The surface this nanobody covers is built from two neighboring stretches of its target, a TlpA family protein disulfide reductase from Actinomycetes. One is a glycine-bearing loop that runs into the start of a helix. The other is a second helix, with the loop leading into it, where aromatic rings sit among glutamates.

Target sequence: MTSIDGQQISLPAAGKPTAVFFFSVGCGECVGGVRSLGEAAASAEDNGTDAQFLAVDMDPREPKETIEGFMEYVEAEHVPAAIDEGAVLSQRFDVAALSTLIIVDADGKVTFRATDPAADTIVAELEKAGA

Starting nanobody: DVQLQESGGGSVQAGGSLTLSCTASGLTGSIILMGWYRQAPGKERELIATIFSGGLTKYKDSVQGRFIITRDNTGDNTKSTVTLQMNRLKPEDTAVYYCNTVLYGSIYYTWGQGTRVTVSS

Predicted complex (target, then binder):
Amino acid sequence: MTSIDGQQISLPAAGKPTAVFFFSVGCGECVGGVRSLGEAAASAEDNGTDAQFLAVDMDPREPKETIEGFMEYVEAEHVPAAIDEGAVLSQRFDVAALSTLIIVDADGKVTFRATDPAADTIVAELEKAGA
Amino acid sequence: DVQLQESGGGSVQAGGSLTLSCTASGLTGSIILMGWYRQAPGKERELIATIFSGGLTKYKDSVQGRFIITRDNTGDNTKSTVTLQMNRLKPEDTAVYYCNTVLYGSIYYTWGQGTRVTVSS
């Protein structure tokens, strides 16, 4: 799959787990969760934790520029963002609600699912999943 | 009970200017963003400008450099106003202009009723 800025992203990632957060810009409740994802990504990089991070926009009508502004506003622009065209990822991983974080291990299995988990929870669950 | 009131729409000759205003009242939380969309006859509603509470702005390419979104700096009262200064208007800018907002703690956009802009050639 391809992020809004053109980065190629494999899900599952080869040899490591992925934390995926489902949001939209119209979801004001999602701000905290995207911030936590960004913090978890920064923490993983600082600690050498080998994990992939992805923010998935569930509203395909939201323009790229709006998503970019939102990711900058929440201080998570270091996390790739992608649009869930045709609800493919949401259907594949059975995600029905905004503010949902999942962790997908290297085999494609969902090992964790929660609403708005804190950054330290995200990192801990990534480690359990093979990071 | 958040309400958005747009004003400032009207008719103008091509090359002219208009200023739209949108006041959000009844705020139940902090504003994350306010934006302007437009809908021309027979077309889908499209985003044209967004301002985030920290002042970050984003524009649709076709209005970049001609439209300026600003938000008043009065802060955290129960009312907030955003304006859209529209310069060098073209007939293609003819549309109904809608204000929207996203509040912290909500899960959807709140929309105004729209204000009509007509640009004559």

All structures here are models, and every effect on binding is a prediction drawn from them rather than a measurement. Residues are numbered sequentially along each chain, not by an antibody scheme.

At the outset, the binder's CDR3 lies along the first stretch. The backbone of S106 hydrogen-bonds to that of target G28 and E29, and the backbone of Y108 to that of target G26, while Y109 bonds to target E62. CDR2 covers the second helix, with F52 against target G69, F70 and Y73. I32 of CDR1 spans both stretches, and framework L47 rests on target P63. Each step makes substitutions in the incumbent, the best design so far, and is judged against it.

The first step, K58Y + V102A, brings a large predicted loss. In the incumbent, K58 of CDR2 lies over target G69, and V102 of CDR3 covers target G26. The variant cannot be placed reliably, so its contacts are unknown. Removing a positive charge near glutamates and shrinking a hydrophobic contact are both plausible costs.

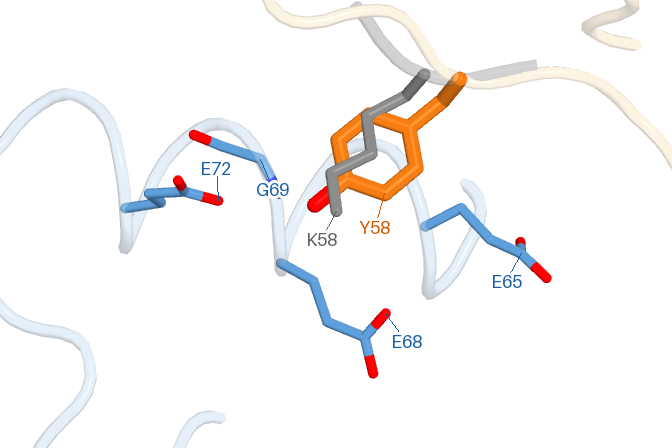
K58Y beside target E65, E68, G69 and E72, with the old side chain gray, the new one orange and the target blue. Dashes in these pictures mark polar contacts in a single prediction; the discussion ignores those that don't recur across predictions.

L56W + G105R underperforms badly in silico. L56 of CDR2 rests on target G69 and E72, and G105 of CDR3 just brushes target G28 and E29. Again no dependable complex emerges. Both replacements add bulk close to the target's backbone, so crowding is a possible cause.

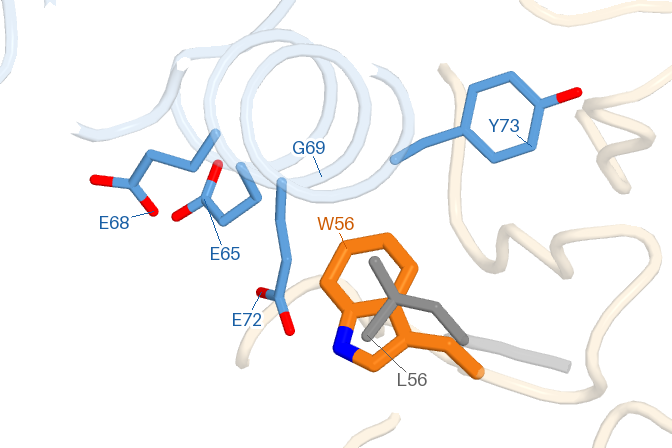
L56W near target G69, E72 and Y73, with the variant laid onto the earlier pose.

K58P + Y104N is a poorer predicted binder. The proline contacts target E65 and T66 instead of G69. In CDR3, the short asparagine gives up the tyrosine's contact with target V31 and only grazes G28. Binder Y109 also loses its bond to E62 and its contact with G26, which added framework contacts with target P63 and T66 apparently fail to offset.

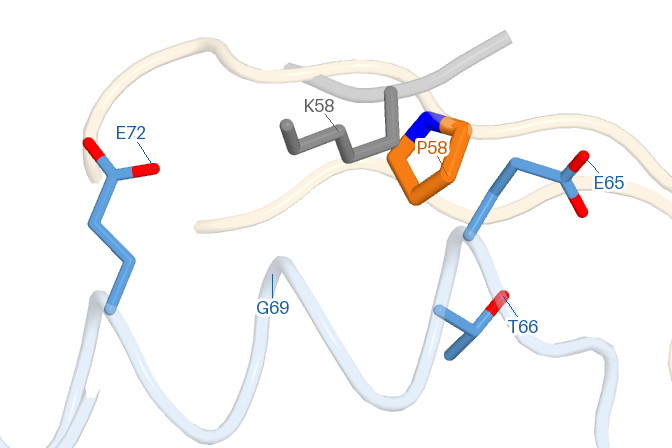
K58P with target E65, T66, G69 and E72.

With I32L + L33F, both in CDR1, predicted binding is essentially unchanged. L32 keeps target V31 and Y73 and trades G28 for F70, while F33 settles against target V25, which leucine hardly reached. These hydrophobic replacements seem tolerated, but extra contact alone earns nothing, and the incumbent stays.

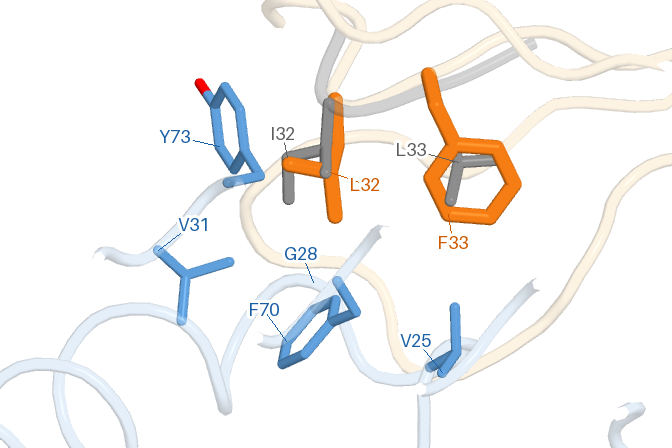
I32L + L33F with target V25, G28, V31, F70 and Y73.

S53G + I107K outperforms the starting design in silico and becomes the incumbent. Glycine in CDR2 surrenders the serine's hydrogen bond to target Y73. In CDR3, lysine lies against target E29 as isoleucine did, now offering a complementary charge. Binder I32 also reaches target F70, and G105 gains a backbone bond to target G28. The charge match or the closer seating of CDR3 may explain the gain, though neither substitution can be credited alone.

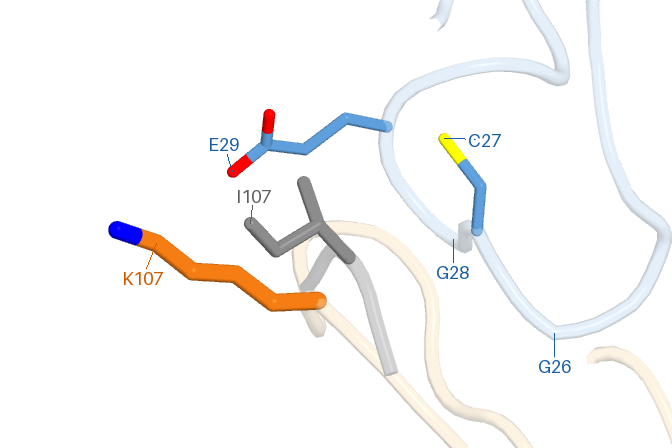
I107K with target G26, C27, G28 and E29.

L33W + S106F is expected to be a much weaker binder. L33 only skims target V25, whereas S106 makes backbone bonds to G28 and E29. The variant has no trustworthy placement. Backbone pairing requires close approach, which either large ring might obstruct.

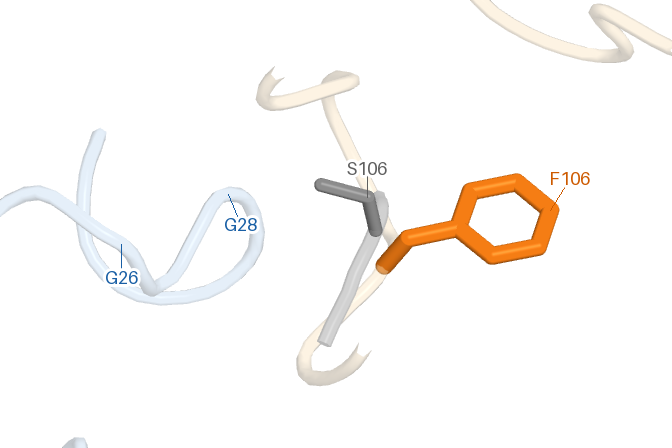
S106F beside target G26 and G28.

Y104W + Y109N gives a large predicted loss. Tryptophan keeps the contact with target V31 and extends to R35, but asparagine holds none of the tyrosine's contacts with G26 and E62. The backbone bonds from binder S106 to E29 and from Y108 to G26 disappear, as does a salt bridge between binder K58 and target E72. Despite new contacts at target E65 and T66, CDR3 appears to have loosened.

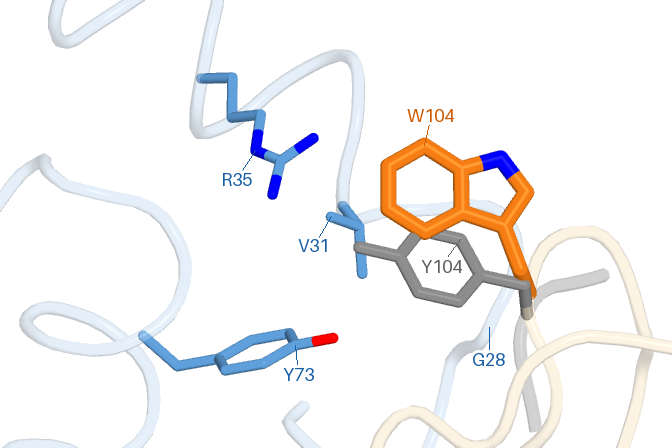
Y104W with target G28, V31, R35 and Y73.

L56R, on its own, is a far poorer predicted binder. Leucine's contacts with target G69 and E72 give way to a complex too uncertain to interpret. An arginine near a glutamate looks attractive on paper, but this site may need a compact hydrophobic group against the helix more than it needs a charge.

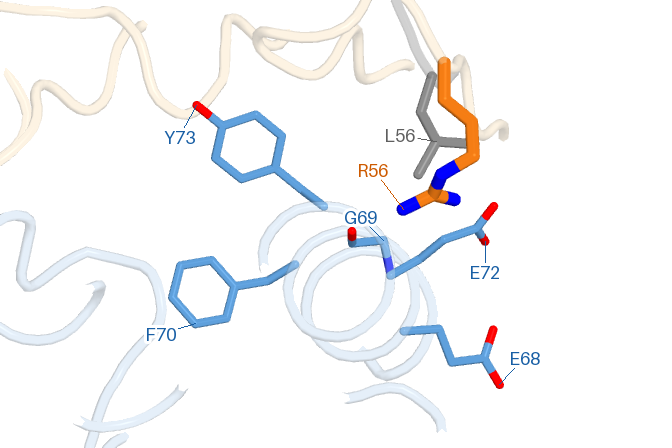
L56R near target E68, G69 and E72, with the variant laid onto the earlier pose.

F52Y + Y108I underperforms in silico. Y52 retains the ring contacts with target G69, F70 and Y73 and adds hydrogen bonding to the backbone of T66 and F70. I108 preserves the backbone bond to target G26, but binder G105 loses its bond to G28. A buried hydroxyl must repay the cost of leaving water and may not do so here, although the loss could also come from position 108.

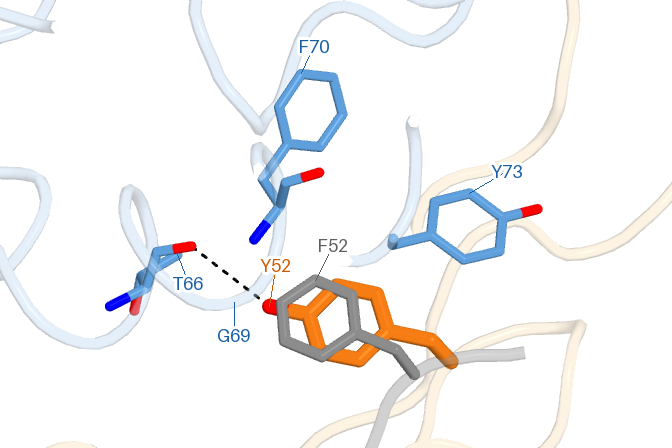
F52Y with target T66, G69, F70 and Y73.

Y109F is expected to bind far more weakly. The ring still meets target G26 and now touches V25, but the contact and hydrogen bond with E62 are gone, along with the bond from binder G105 to G28. Since only a hydroxyl has been removed, its link to E62 probably helps hold the whole CDR3 loop in position.

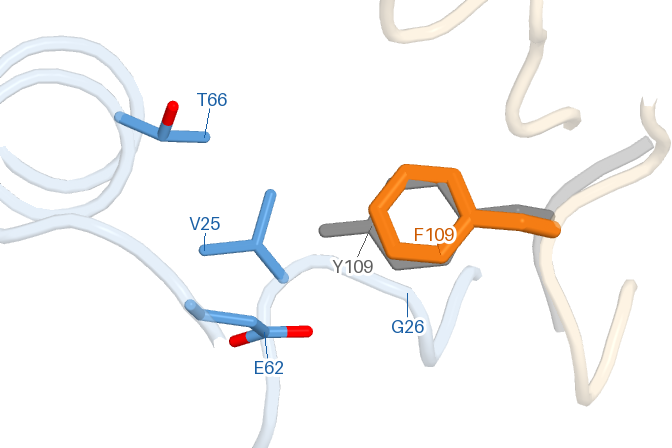
Y109F with target V25, G26, E62 and T66.

For F52W + Y109N, the predicted loss is again large. The model offers no credible arrangement to replace the contacts of F52 with the second helix or of Y109 with G26 and E62. Tryptophan may be too large, but removal of the tyrosine could suffice to explain the result.

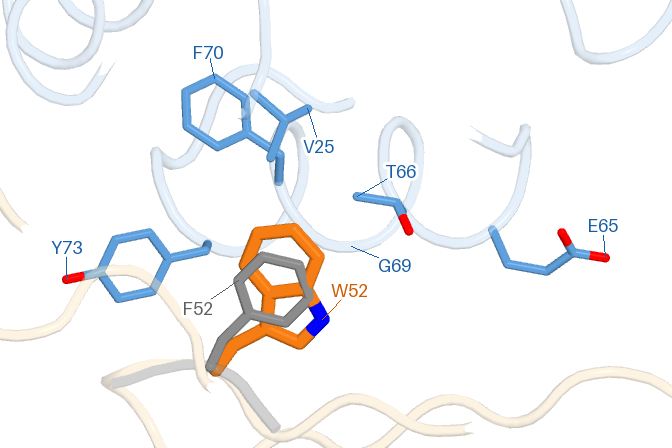
F52W near target T66, G69, F70 and Y73, with the variant laid onto the earlier pose.

S106P + Y108T is a poorer predicted binder. The backbone bonds from these positions to target G26, G28 and E29 all vanish, and so does that of binder G105. Proline has no amide hydrogen to donate and restricts the chain's shape, which could disrupt the pairing. Binder T50 gains a hydrogen bond to target T66, while K58 loses its bridge to E72.

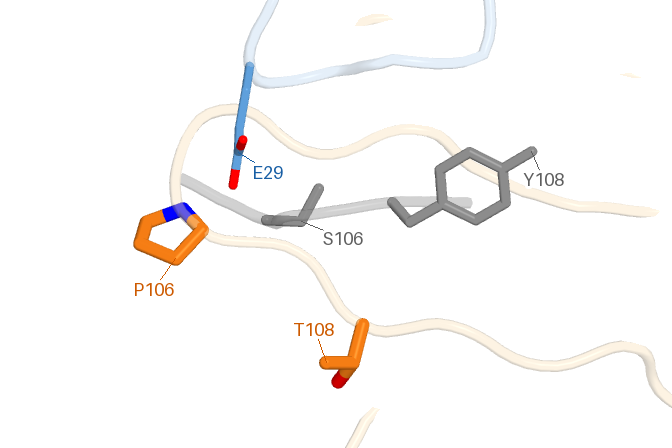
S106P + Y108T near target E29, with the old binder laid onto the new pose.

K107Q performs about as well as the incumbent in silico and is not adopted. Lysine lies against target E29, whereas glutamine makes only glancing contact with G26, C27 and E29. A positive charge here therefore seems dispensable, which cautions against attributing the gain from S53G + I107K to charge alone.

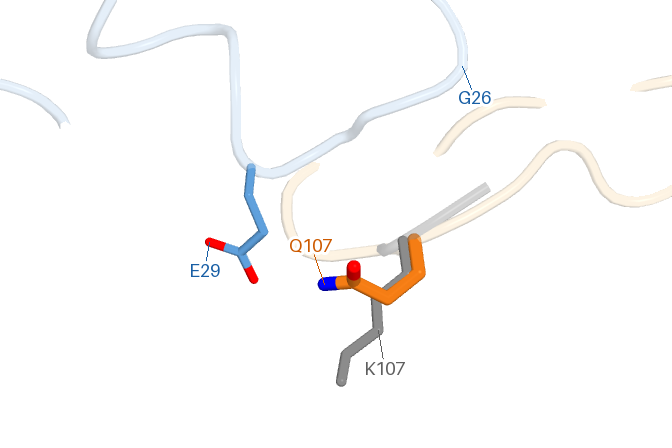
K107Q with target G26 and E29.

L56K + Y104L underperforms by a wide margin in silico. The binder adopts a different pose, in which K56 keeps target E72, leaves G69 and forms a salt bridge with E77, while L104 meets target V31, F70 and Y73. These favorable-looking contacts belong to a rearranged interface. The result echoes L56R, though position 104 may share the blame.

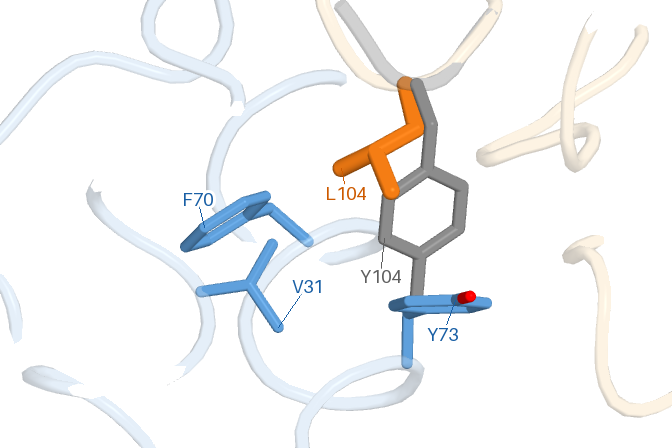
Y104L with target V31, F70 and Y73, with the old binder laid onto the new pose.

Y104E yields a predicted gain and is carried forward. Glutamate keeps the contact with target V31, forms a salt bridge with R35, and both touches and hydrogen-bonds to Y73. Its methylenes can cover nonpolar surface while its carboxylate links the two helices, a combination that asparagine, tryptophan and leucine cannot supply. Elsewhere, binder K58 bridges to target E68 and F52 shifts from Y73 toward T66, while I32 releases G28 and L56 releases G69.

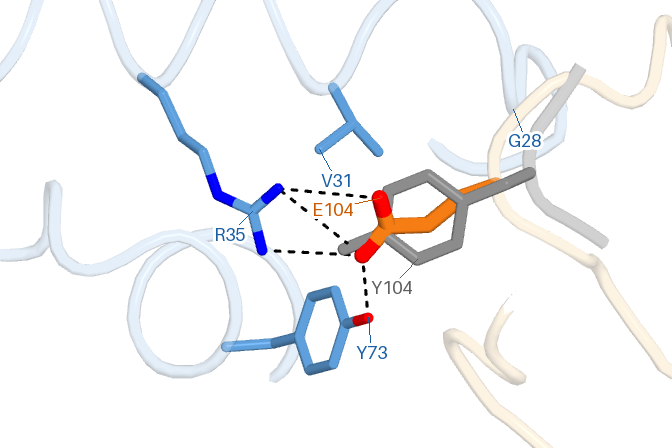
Y104E with target G28, V31, R35 and Y73.

S30P + G54T is expected to be a stronger binder and takes over as the incumbent. In CDR1, proline remains as marginal to target Y73 as serine was. In CDR2, threonine turns a faint contact into a firm one with Y73 and hydrogen-bonds to target E72, a good use of a side chain with both methyl and hydroxyl. The contacts point to T54, but proline could contribute by stiffening its loop.

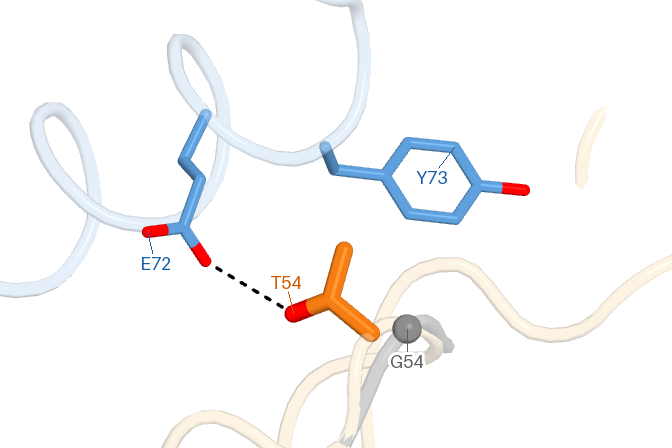
G54T with target E72 and Y73.

I31V + I32T results in a predicted loss. Position 31 stays at the fringe of target Y73. T32 keeps F70 and Y73 but no longer reaches V31, and binder T54 loses its bond to E72. A smaller, more polar residue probably fills this hydrophobic patch less well than isoleucine or leucine.

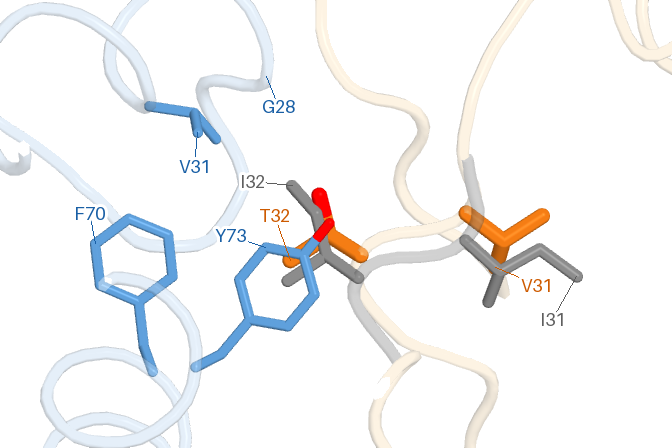
I31V + I32T with target G28, V31, F70 and Y73.

G53L + G105S is a much poorer predicted binder. Leucine, like glycine, scarcely reaches target Y73, while serine loses the backbone bond to G28 and only brushes E29. Contacts shift around binder I32, F52 and L56, and the bond from T54 to E72 breaks. Glycine may permit a close fit or a backbone shape that other residues cannot, at either position.

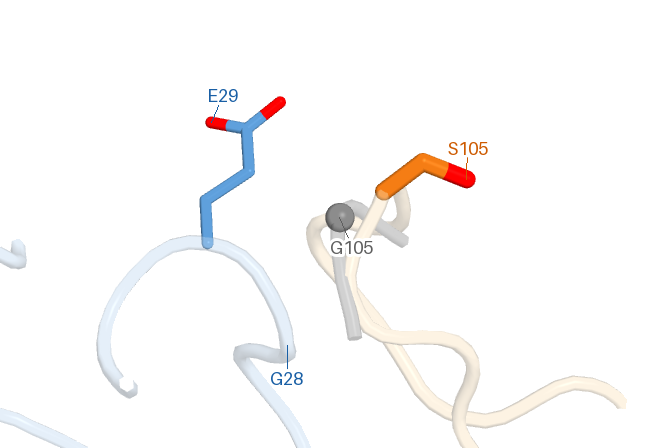
G105S with target G28 and E29.

The best design overall carries S30P + S53G + G54T + Y104E + I107K. It is a far better predicted binder than the start, with a confidently modeled interface in which K107 forms a salt bridge to target E29.

Final nanobody: DVQLQESGGGSVQAGGSLTLSCTASGLTGPIILMGWYRQAPGKERELIATIFGTGLTKYKDSVQGRFIITRDNTGDNTKSTVTLQMNRLKPEDTAVYYCNTVLEGSKYYTWGQGTRVTVSS

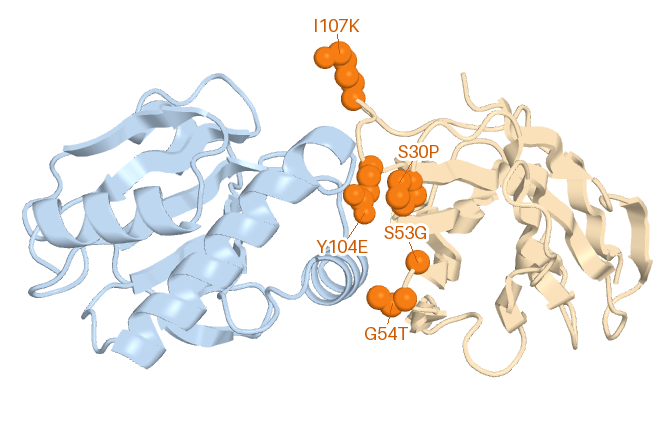
The final complex, with the target pale blue, the binder pale orange and the side chains that differ from the start as orange spheres.

The predictions favor a binder whose CDR3 pairs its backbone with target G26, G28 and E29, with glycine at 105, serine at 106 and a tyrosine at 109 to bond with target E62. Glutamate at 104 suits target R35 and Y73, while 107 accepts lysine or glutamine. Across the remaining surface, they favor isoleucine or leucine at 32 for target V31, F70 and Y73, phenylalanine at 52 over G69 and F70, and leucine at 56. Threonine at 54 and lysine at 58 supply polar partners for target E72 and E68.

The clearest things to avoid are removing the hydroxyl at 109 and placing a long positive side chain at 56. Paired substitutions also argue, less directly, against replacing G105, putting a ring or proline at 106, enlarging F52, or making 32 smaller and polar. In these models, a new contact is seldom worth having if it disturbs the backbone pairing of CDR3.